The target is a bacterial hydrogenase maturation protease: MSMQLVVIAVGNDARGDDALGPLLLDRVVKAGFPGVRAQLEFQLQVEHALDISGAGLVLFIDAAHGLHTPYELSELEPARATPAFSHALAPAAVLAVLEQLEGHAPPAFLLRVRGEQFGLGDSLSPLAEAALPLAWELLATLLSAPSLAAWRRLLRVQLPQPS

The starting design is a helical minibinder of 76 residues: MSYYQRIIYFLNPSEIINLLLYLADKDGKIIKESLEDAREVIKSVEKDLAPFFTDKQLELLQKVKEVVEKNLKQFQ

Folding the sequences together gives this model.
């Protein structure tokens, strides 16, 4: 196998805008991008390092409160979590677990999608409903051209240019 | 019995593995006593707690065990 692209969406579809990840991943699966392994998780845990072992490229998808844009794409660096007994492990910490075990980690990116309300039983907010198709357009673009160089070019387009 | 061997009975499997990863490498520092604690925790998990681990969690536990043993060799 020349390359494996792993897409991991994080979210709970019972908690309002936290359904953004699950909804985007469902669209990925239905569209059927070749060479993509799609995976849905409620929360990231240390064992998810095994799911990205041997991958050529990784994309995490997550809803985020406090974004000022419909979505943000970023490239991740491994970053050790503090030794806490809390539940939410950041994608960068999953990379750090793999790096600790194998001495290296695959190139990885994070797509954060704007959410506003995350209560149990909440529906999608109007902001999340507006963000979803925009995030999908980017996601489909990424998966249609699954290369590190292409994804890095898209990051440069996101940044405002000084004038 | 170390402090860590006592608290693992109050942690879920992912939390136990996270603790082991911390003991194996404390912010870039490889500490013999911490590695020895990790080794003893792994023994307790294998003895008493393995039935509560998923196959993926057991696979990860084995990889952590290998790192702990490799790092302990630095101290002969």
């Amino acid at each position: 196998m020349s390359m494996q692209l792993v897409v991991i969406a994080v979210g709970n579809d019972a908690r309002g805008d936290d359904a953004l990840g699950p909804l985007l991943l469902d669209r990925v699966v239905k569209a059927g991008f070749p060479g993509v392994r799609a995976q849905l998780e409620f929360q990231l845990q240390v064992e998810h390092a095994l799911d990205i072992s041997g991958a050529g490229l990784v994309l995490f998808i997550d809803a985020a409160h406090g974004l000022h844009t419909p979505y943000e794409l970023s490239e991740l660096e491994p970053a050790r979590a503090t030794p806490a007994f809390s539940h939410a492990l950041a994608p960068a910490a999953v990379l750090a677990v793999l790096e600790q075990l194998e001495g290296h980690a695959p190139p990885a990116f994070l797509l954060r999608v704007r959410g506003e309300q995350f209560g149990l039983g909440d529906s999608l907010s109007p902001l999340a409903e507006a963000a979803l198709p925009l995030a999908w357009e980017l996601l489909a673009t990424l998966l249609s051209a699954p290369s590190l160089a292409a994804w890095r070019r898209l990051l440069r387009v996101q940044l405002p240019q000084p004038s | 019995m170390s402090y860590y061997q006592r608290i693992i009975y109050f942690l879920n499997p992912s939390e136990i593995i996270n603790l082991l990863l911390y003991l194996a490498d404390k912010d870039g520092k490889i500490i013999k006593e911490s590695l020895e604690d990790a080794r003893e925790v792994i023994k307790s998990v294998e003895k008493d707690l393995a039935p509560f681990f998923t196959d993926k969690q057991l696979e990860l536990l084995q990889k952590v065990k290998e790192v702990v043993e490799k790092n302990l060799k630095q101290f002969q």

The site centres on a hydrophobic patch formed by the target's Val46, Leu50, Val97 and Leu101, bordered by acidic Glu47 and Asp51, polar Gln45 and Gln100, and basic Arg80. The binder meets it with helices 2 and 4 and a loop. All structures and outcomes here are computed by a structural model, so they are plausible predictions that no measurement has confirmed.

Each design is made from, and compared with, the best one so far, called the parent.

## Ser14, Asn18 and Thr54

The first design puts asparagine in place of Ser14, leucine in place of Asn18 and serine in place of Thr54. Ser14 touches the target's Gln45 and hydrogen-bonds to its Glu47, Asn18 meets its Val46, and Thr54 makes no lasting contact. Do these edits make a better predicted binder? No, it's no different.

Asn14 bonds to the backbone of target Val46, and Leu18 extends to target Ala81 and Leu89, while the binder's Leu21 loses touch with Val46. Gains and losses may cancel.

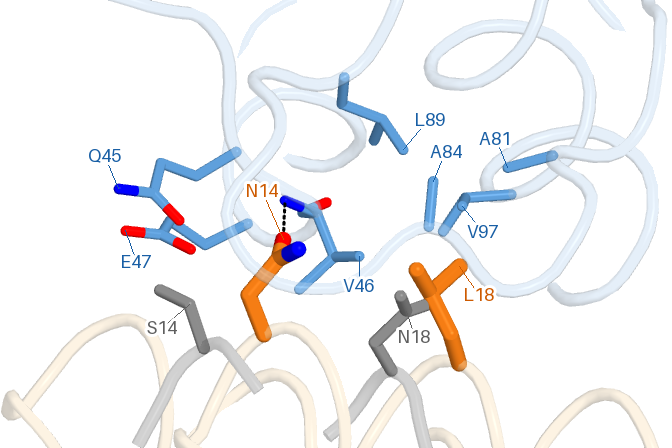
Leucine in place of Asn18 and asparagine in place of Ser14, with old side chains gray, new ones orange, and target residues including Val46 and Leu89 blue. These views use one predicted model apiece and draw its polar contacts as dashes; the discussion ignores those that don't recur across predictions.

## Ser14, Tyr22 and Lys63

Asparagine in place of Ser14 returns, with glutamate in place of Tyr22, which grazes target Arg80, and arginine in place of Lys63, which rests on target Leu50. Is this variant predicted to bind worse than the parent? Yes, far worse.

The model cannot place the binder with confidence, leaving no contacts to explain why.

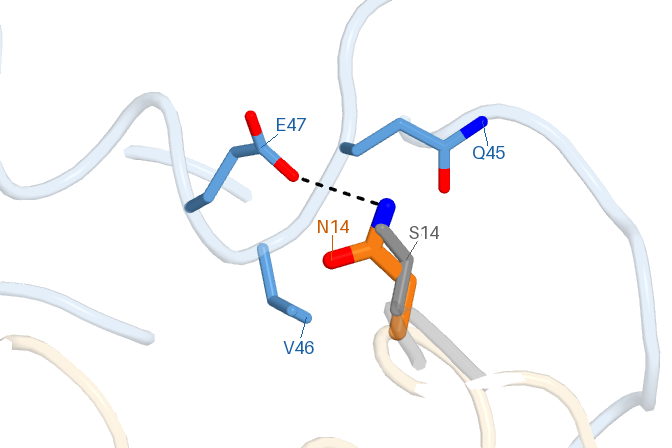
Asparagine in place of Ser14, beside target Gln45, Val46 and Glu47.

## Lys63

Now arginine in place of Lys63, the helix 4 neighbour of target Leu50, comes alone. A quick check on the prediction: gain, loss or wash? A wash.

Arg63 trades that contact for a salt bridge with target Glu102, apparently an even exchange. This casts suspicion on Glu22 in the previous design, though that edit is not isolated.

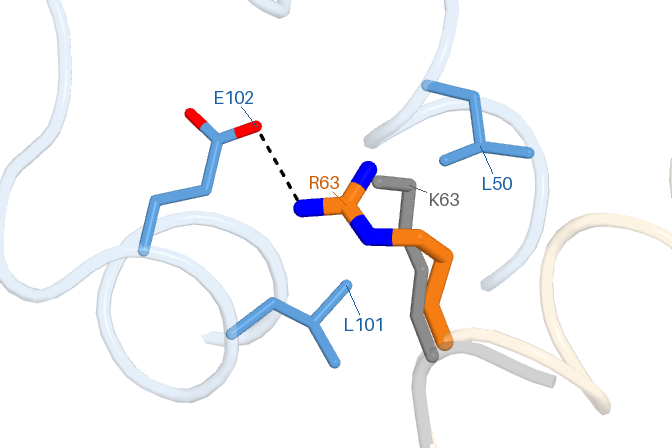
Arginine in place of Lys63, with target Leu50, Leu101 and Glu102.

## Gln57

On helix 4, Gln57 lies against target Glu47 and hydrogen-bonds to it. Does arginine in place of Gln57 make a better predicted binder? No, a worse one.

Arg57 forms a salt bridge with the same glutamate, and the binder's Leu21 slips off target Val46. Exposed charge pairs compete with water, so this one may be worth less than glutamine's well-placed hydrogen bond.

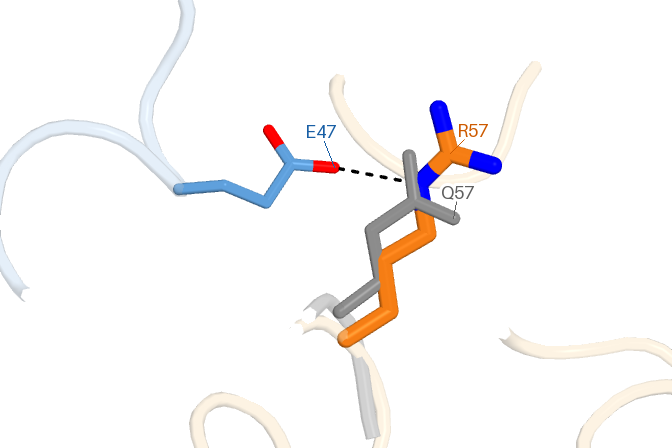
Arginine in place of Gln57, next to target Glu47.

## Ser44

The binder's Ser44 sits on helix 3, with no regular target contact. Is the variant with glutamate in place of Ser44 predicted to bind worse than the parent? No, it's better, and it becomes the parent.

Glu44 also stays clear of the target, so contacts don't explain the gain. Glutamate favors helices more than serine does, which might steady the fold.

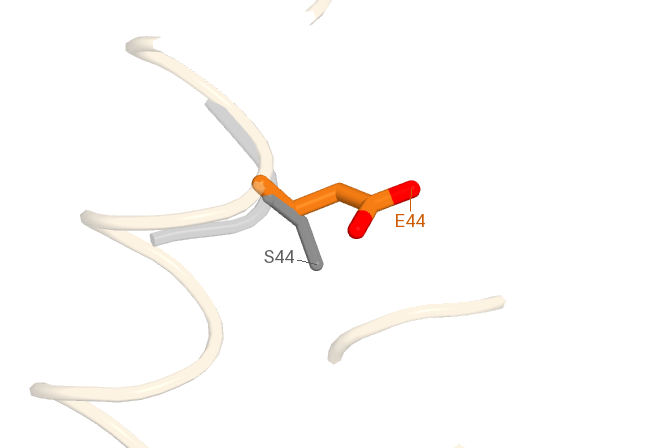
Glutamate in place of Ser44, with no target residue near enough to draw.

## Leu21

From helix 2, Leu21 nestles against the target's Val46, Val97 and Gln100, with a backbone hydrogen bond to the last. What is the prediction for arginine in place of Leu21: gain, loss or wash? A large loss.

Arg21 still touches target Val97 and bonds further with Gln100, but it leaves Val46 and approaches the target's Arg80. Positive charge on a greasy surface, near another positive charge, is the likely cost.

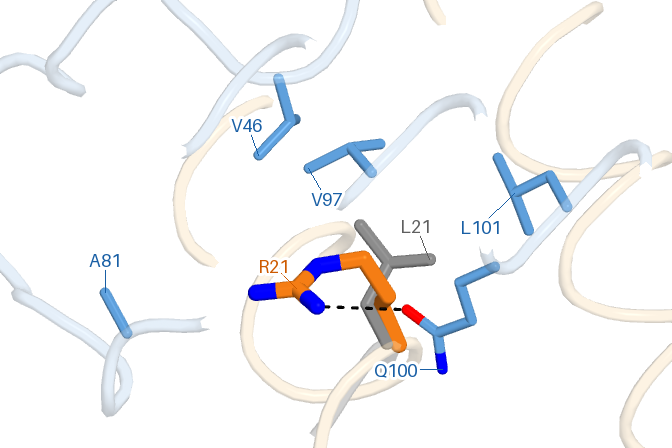
Arginine in place of Leu21, among target Val46, Val97, Gln100 and Leu101.

## Val67

Val67, on helix 4, leans on target Leu101. Does arginine in place of Val67 improve predicted binding? No, it's no different.

Arg67 hydrogen-bonds to the backbone of target Gln100 and Leu101, which perhaps just repays the lost hydrophobic contact. The parent keeps valine.

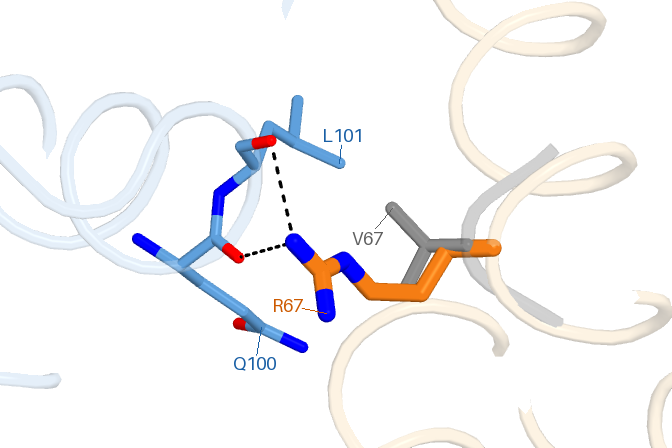
Arginine in place of Val67, by target Gln100 and Leu101.

## Gln57 again

This design has methionine in place of Gln57, the hydrogen-bond partner of target Glu47. Is it expected to bind worse than the parent? Yes, worse.

Met57 still touches the glutamate but cannot donate a hydrogen bond, and helix 2 loses some contact with target Gln45 and Val46. Together with the arginine result, this suggests the spot suits a neutral amide.

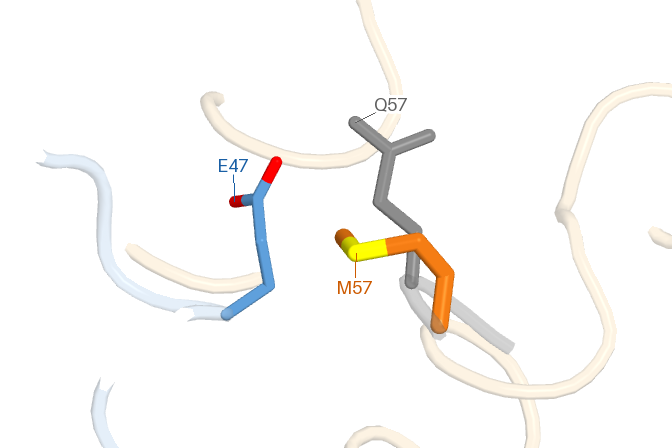
Methionine in place of Gln57, alongside target Glu47.

## Ala24, Glu59 and Val64

Here we have arginine in place of Ala24, proline in place of Glu59 and alanine in place of Val64. Glu59 rests on target Leu50, while Ala24 and Val64 only brush target Gln100 and Leu101, respectively. Predicted gain, loss or wash? A large loss.

No reliable binding arrangement emerges. Proline may disrupt helix 4, but the other edits could share the blame.

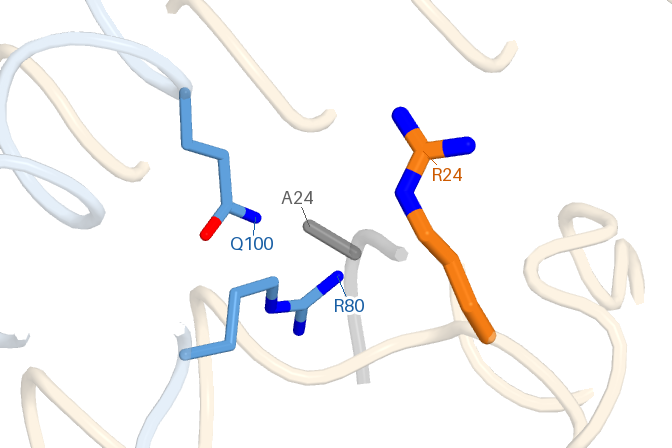
Arginine in place of Ala24, overlaid on the parent's pose, with target Arg80 and Gln100.

## Leu60

Leu60, on helix 4, presses against the target's Val46, Glu47 and Leu50. Does glutamate in place of Leu60 make a better predicted binder? No, a far worse one.

The model finds no convincing way to seat it. The edit probably pushes a negative charge into the hydrophobic patch, right beside an acidic target residue.

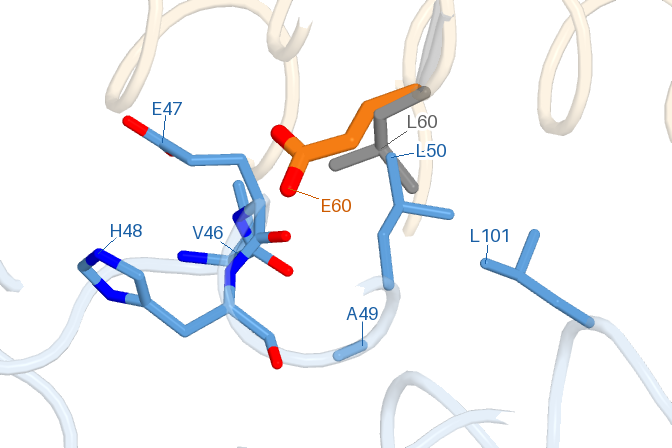
Glutamate in place of Leu60, overlaid on the parent's pose, with target Val46, Glu47 and Leu50.

## Ile7, Leu19 and Leu60

This design uses phenylalanine in place of Ile7 and tyrosine in place of both Leu19 and Leu60. Ile7 has no settled target contact, Leu19 touches target Phe85, and Leu60 sits on the hydrophobic patch. Is predicted binding worse than the parent's? Yes, far worse.

The binder's position becomes uncertain. Tyrosine may be too bulky at position 60, though the edits cannot be separated.

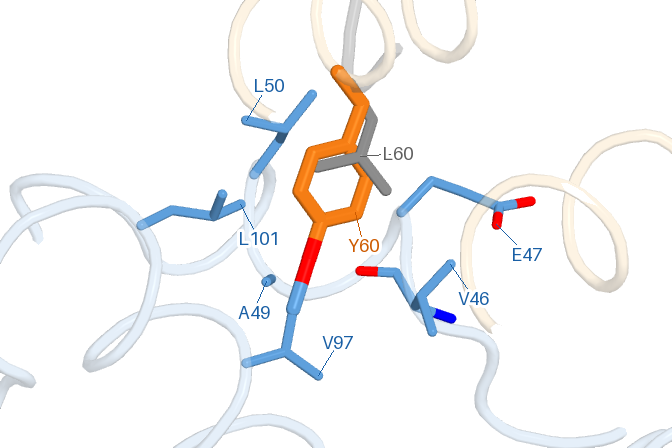
Tyrosine in place of Leu60, among target Val46, Glu47, Leu50 and Leu101.

## Leu21, Asp25 and Leu60

Next come methionine in place of Leu21, glutamate in place of Asp25 and phenylalanine in place of Leu60. Both leucines cover the patch, while Asp25, in a loop, holds target Arg80 through a salt bridge and a backbone hydrogen bond. Gain, loss or wash in the model? A large loss.

Again there is no trustworthy complex to inspect. A ring at position 60 is a recurring suspect, but any of these edits could contribute.

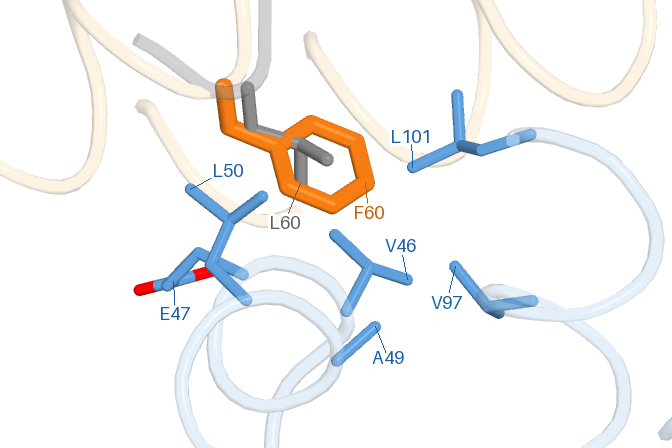
Phenylalanine in place of Leu60, with target Val46, Leu50, Val97 and Leu101.

## Asn18, Leu21 and Asp27

Phenylalanine goes in place of both Asn18 and Leu21, and glutamine in place of Asp27. The first two share target Val46, Leu21 also meets target Val97 and Gln100, and Asp27 skims target Arg80. Does this make a better predicted binder? No, it's no different, and the parent stays.

Phe18 spreads onto target Ala81, Pro83, Leu89 and Val97, Phe21 adds target Leu101, and Gln27 hydrogen-bonds to target Thr82. Meanwhile, the binder's Val67 leaves Leu101. Helix 2 seems to have room for rings, but wider contact need not mean a better design.

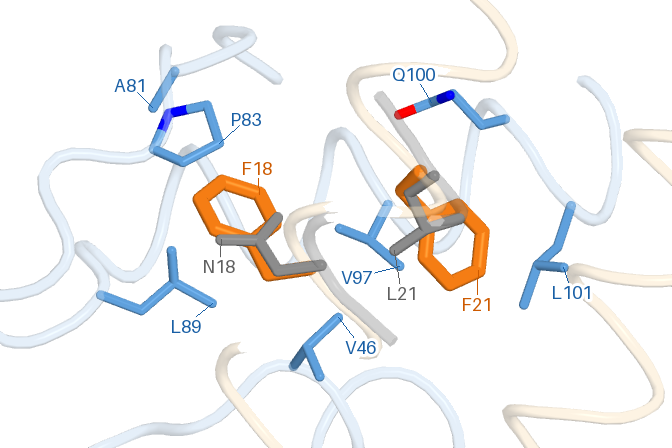
Phenylalanine in place of Leu21 and Asn18, with target Val46, Pro83, Leu89, Val97 and Leu101.

## Asn18, Leu19 and Lys63

This design combines leucine in place of Asn18, isoleucine in place of Leu19 and arginine in place of Lys63. The old residues touch target Val46, Phe85 and Leu50, respectively. Is it predicted to bind worse than the parent? No, it's better, and all three edits carry forward.

Leu18 stays on target Val46, Ile19 has no stable contact, and Arg63 lies against target Leu101 while pairing with its Glu102. The binder's Leu21 lets go of Val46. A greasier position 18 and the salt bridge may help, yet both appear in earlier designs without a gain, so no single edit earns the credit.

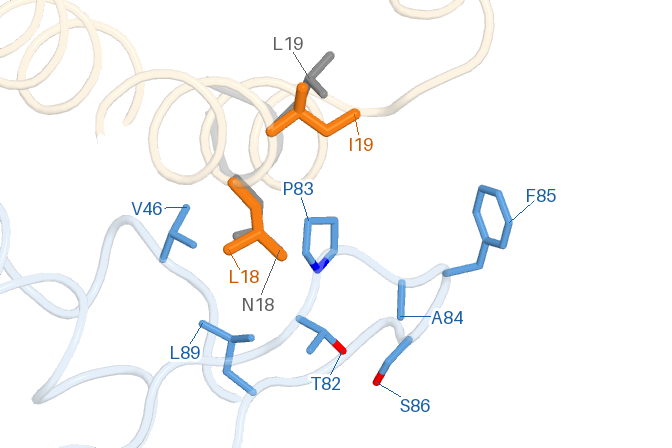
Leucine in place of Asn18 and isoleucine in place of Leu19, with target Val46, Pro83, Phe85 and Leu89.

## Gln62

Gln62 belongs to helix 4 but makes no sustained target contact. A quick check on glutamate in place of Gln62: predicted gain, loss or wash? A wash.

Glu62 finds no partner either, although the binder's Leu18 now reaches target Pro83. The new charge probably just faces water.

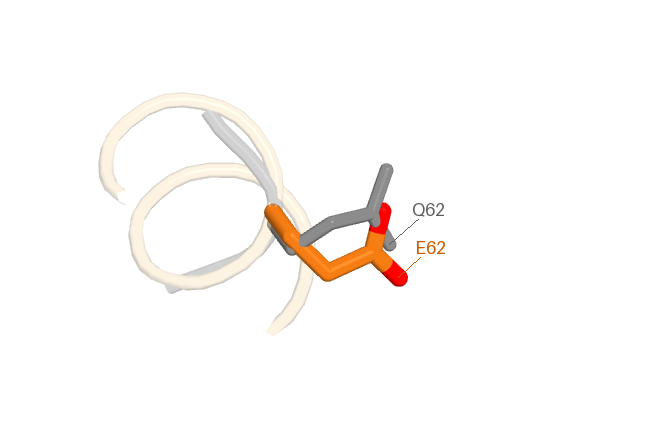
Glutamate in place of Gln62, with no target residue close enough to show.

## Glu59

Also on helix 4, Glu59 lies across target Leu50. Does valine in place of Glu59 strengthen predicted binding? No, it's no different.

Val59 meets the same leucine. Glutamate's carbon stem may already supply what this contact needs, and its charge seems dispensable.

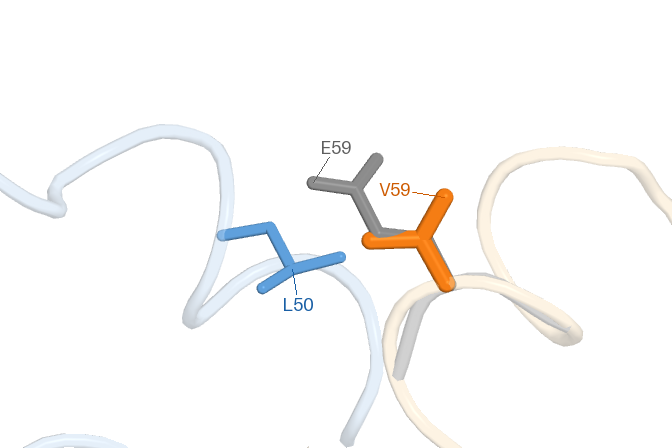
Valine in place of Glu59, beside target Leu50.

## Ser14

On helix 2, Ser14 still touches target Gln45 and hydrogen-bonds to target Glu47. Is the variant with glutamine in place of Ser14 predicted to bind worse than the parent? No, it's better, and it takes over as parent.

Gln14 gives up Glu47 but hydrogen-bonds to the target's Gln45 and the backbone of its Val46, Ser86 and His87, while tucking against Gln45, Val46 and Leu89. Its length likely carries the amide to loop backbone that serine and asparagine don't reach.

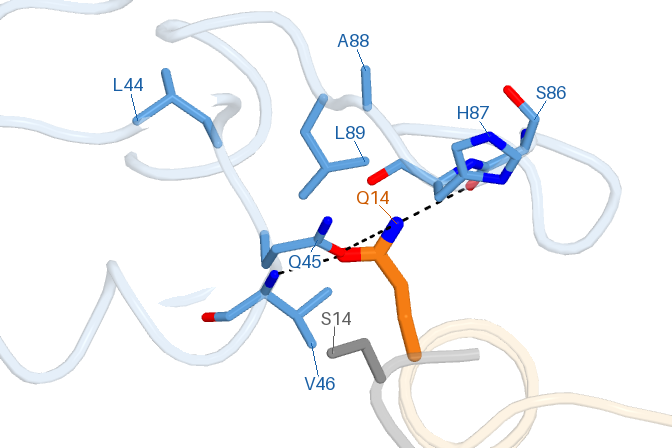
Glutamine in place of Ser14, among target Gln45, Val46, Ser86, His87 and Leu89.

## Asp27, Lys56 and Leu60

This design has glutamate in place of Asp27, asparagine in place of Lys56 and methionine in place of Leu60. In the parent, Asp27 now pairs with target Arg80, Lys56 touches target Glu47 and pairs with its Asp51, and Leu60 meets target Val46, Glu47, Leu50 and Leu101. Predicted gain, loss or wash? A large loss.

Met60 keeps leucine's neighbours, but both salt bridges vanish, as does the hydrogen bond from the binder's Gln57 to Glu47. Those polar losses are a plausible cause, though methionine may also fit less well.

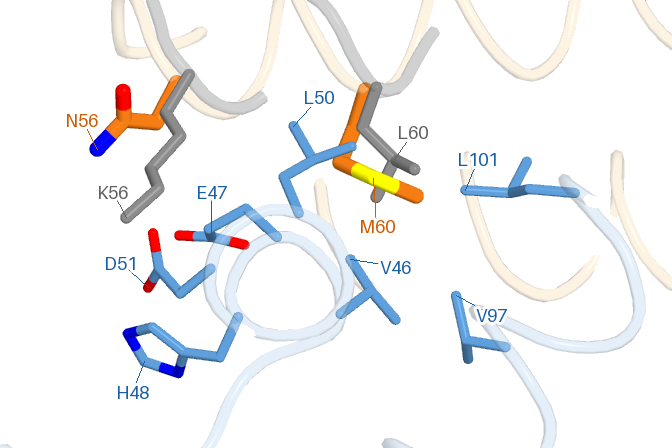
Methionine in place of Leu60 and asparagine in place of Lys56, with target Val46, Glu47, Leu50 and Asp51.

## Leu21 again

In this parent, Leu21 rests on target Val97 and Gln100 and keeps its backbone hydrogen bond to the latter. Does lysine in place of Leu21 make a better predicted binder? No, a far worse one.

The model cannot settle on a complex. As with arginine, positive charge probably sits badly between the hydrophobic patch and target Arg80.

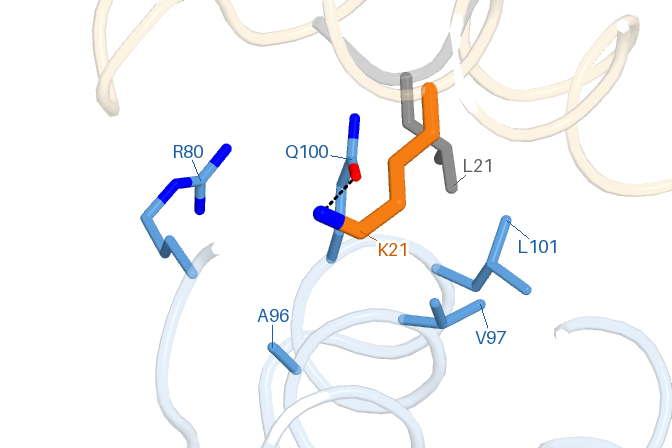
Lysine in place of Leu21, with target Arg80, Val97, Gln100 and Leu101.

## What this target wants

The best design overall is the one that introduces Gln14: MSYYQRIIYFLNPQEIILILLYLADKDGKIIKESLEDAREVIKEVEKDLAPFFTDKQLELLQRVKEVVEKNLKQFQ

It also carries leucine in place of Asn18, isoleucine in place of Leu19, glutamate in place of Ser44 and arginine in place of Lys63. It is predicted to bind far better than the start, and its interface is modelled with confidence.

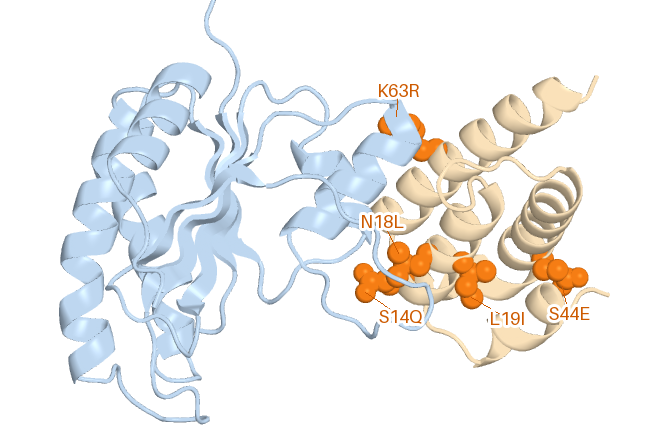
The whole final complex, with the target pale blue, the binder pale orange and the side chains that differ from the start as orange spheres.

The predictions favor a hydrophobic centre, with the binder's Ile17, Leu18, Leu21 and Leu60 covering the target's Val46, Leu50, Val97 and Leu101. Leucine is the safest choice at 60: glutamate alone is far worse, as are the combined edits that put tyrosine, phenylalanine or methionine there. Positions 18 and 21 accept phenylalanine in one combination, without benefit.

Around that centre, they favor polar side chains with the right reach. These are glutamine at 14 for the target's loop backbone and glutamine at 57 for its Glu47. The best design also pairs Asp25 and Asp27 with target Arg80, Lys56 with target Asp51, and Arg63 with target Glu102. Binder positions 59, 62 and 67 look more forgiving.

The predictions argue against positive charge at binder position 21, negative charge at 60 and, less certainly, rings at 60 or proline within helix 4. They also favor keeping Gln57's hydrogen bond over trading it for a salt bridge or a greasy contact.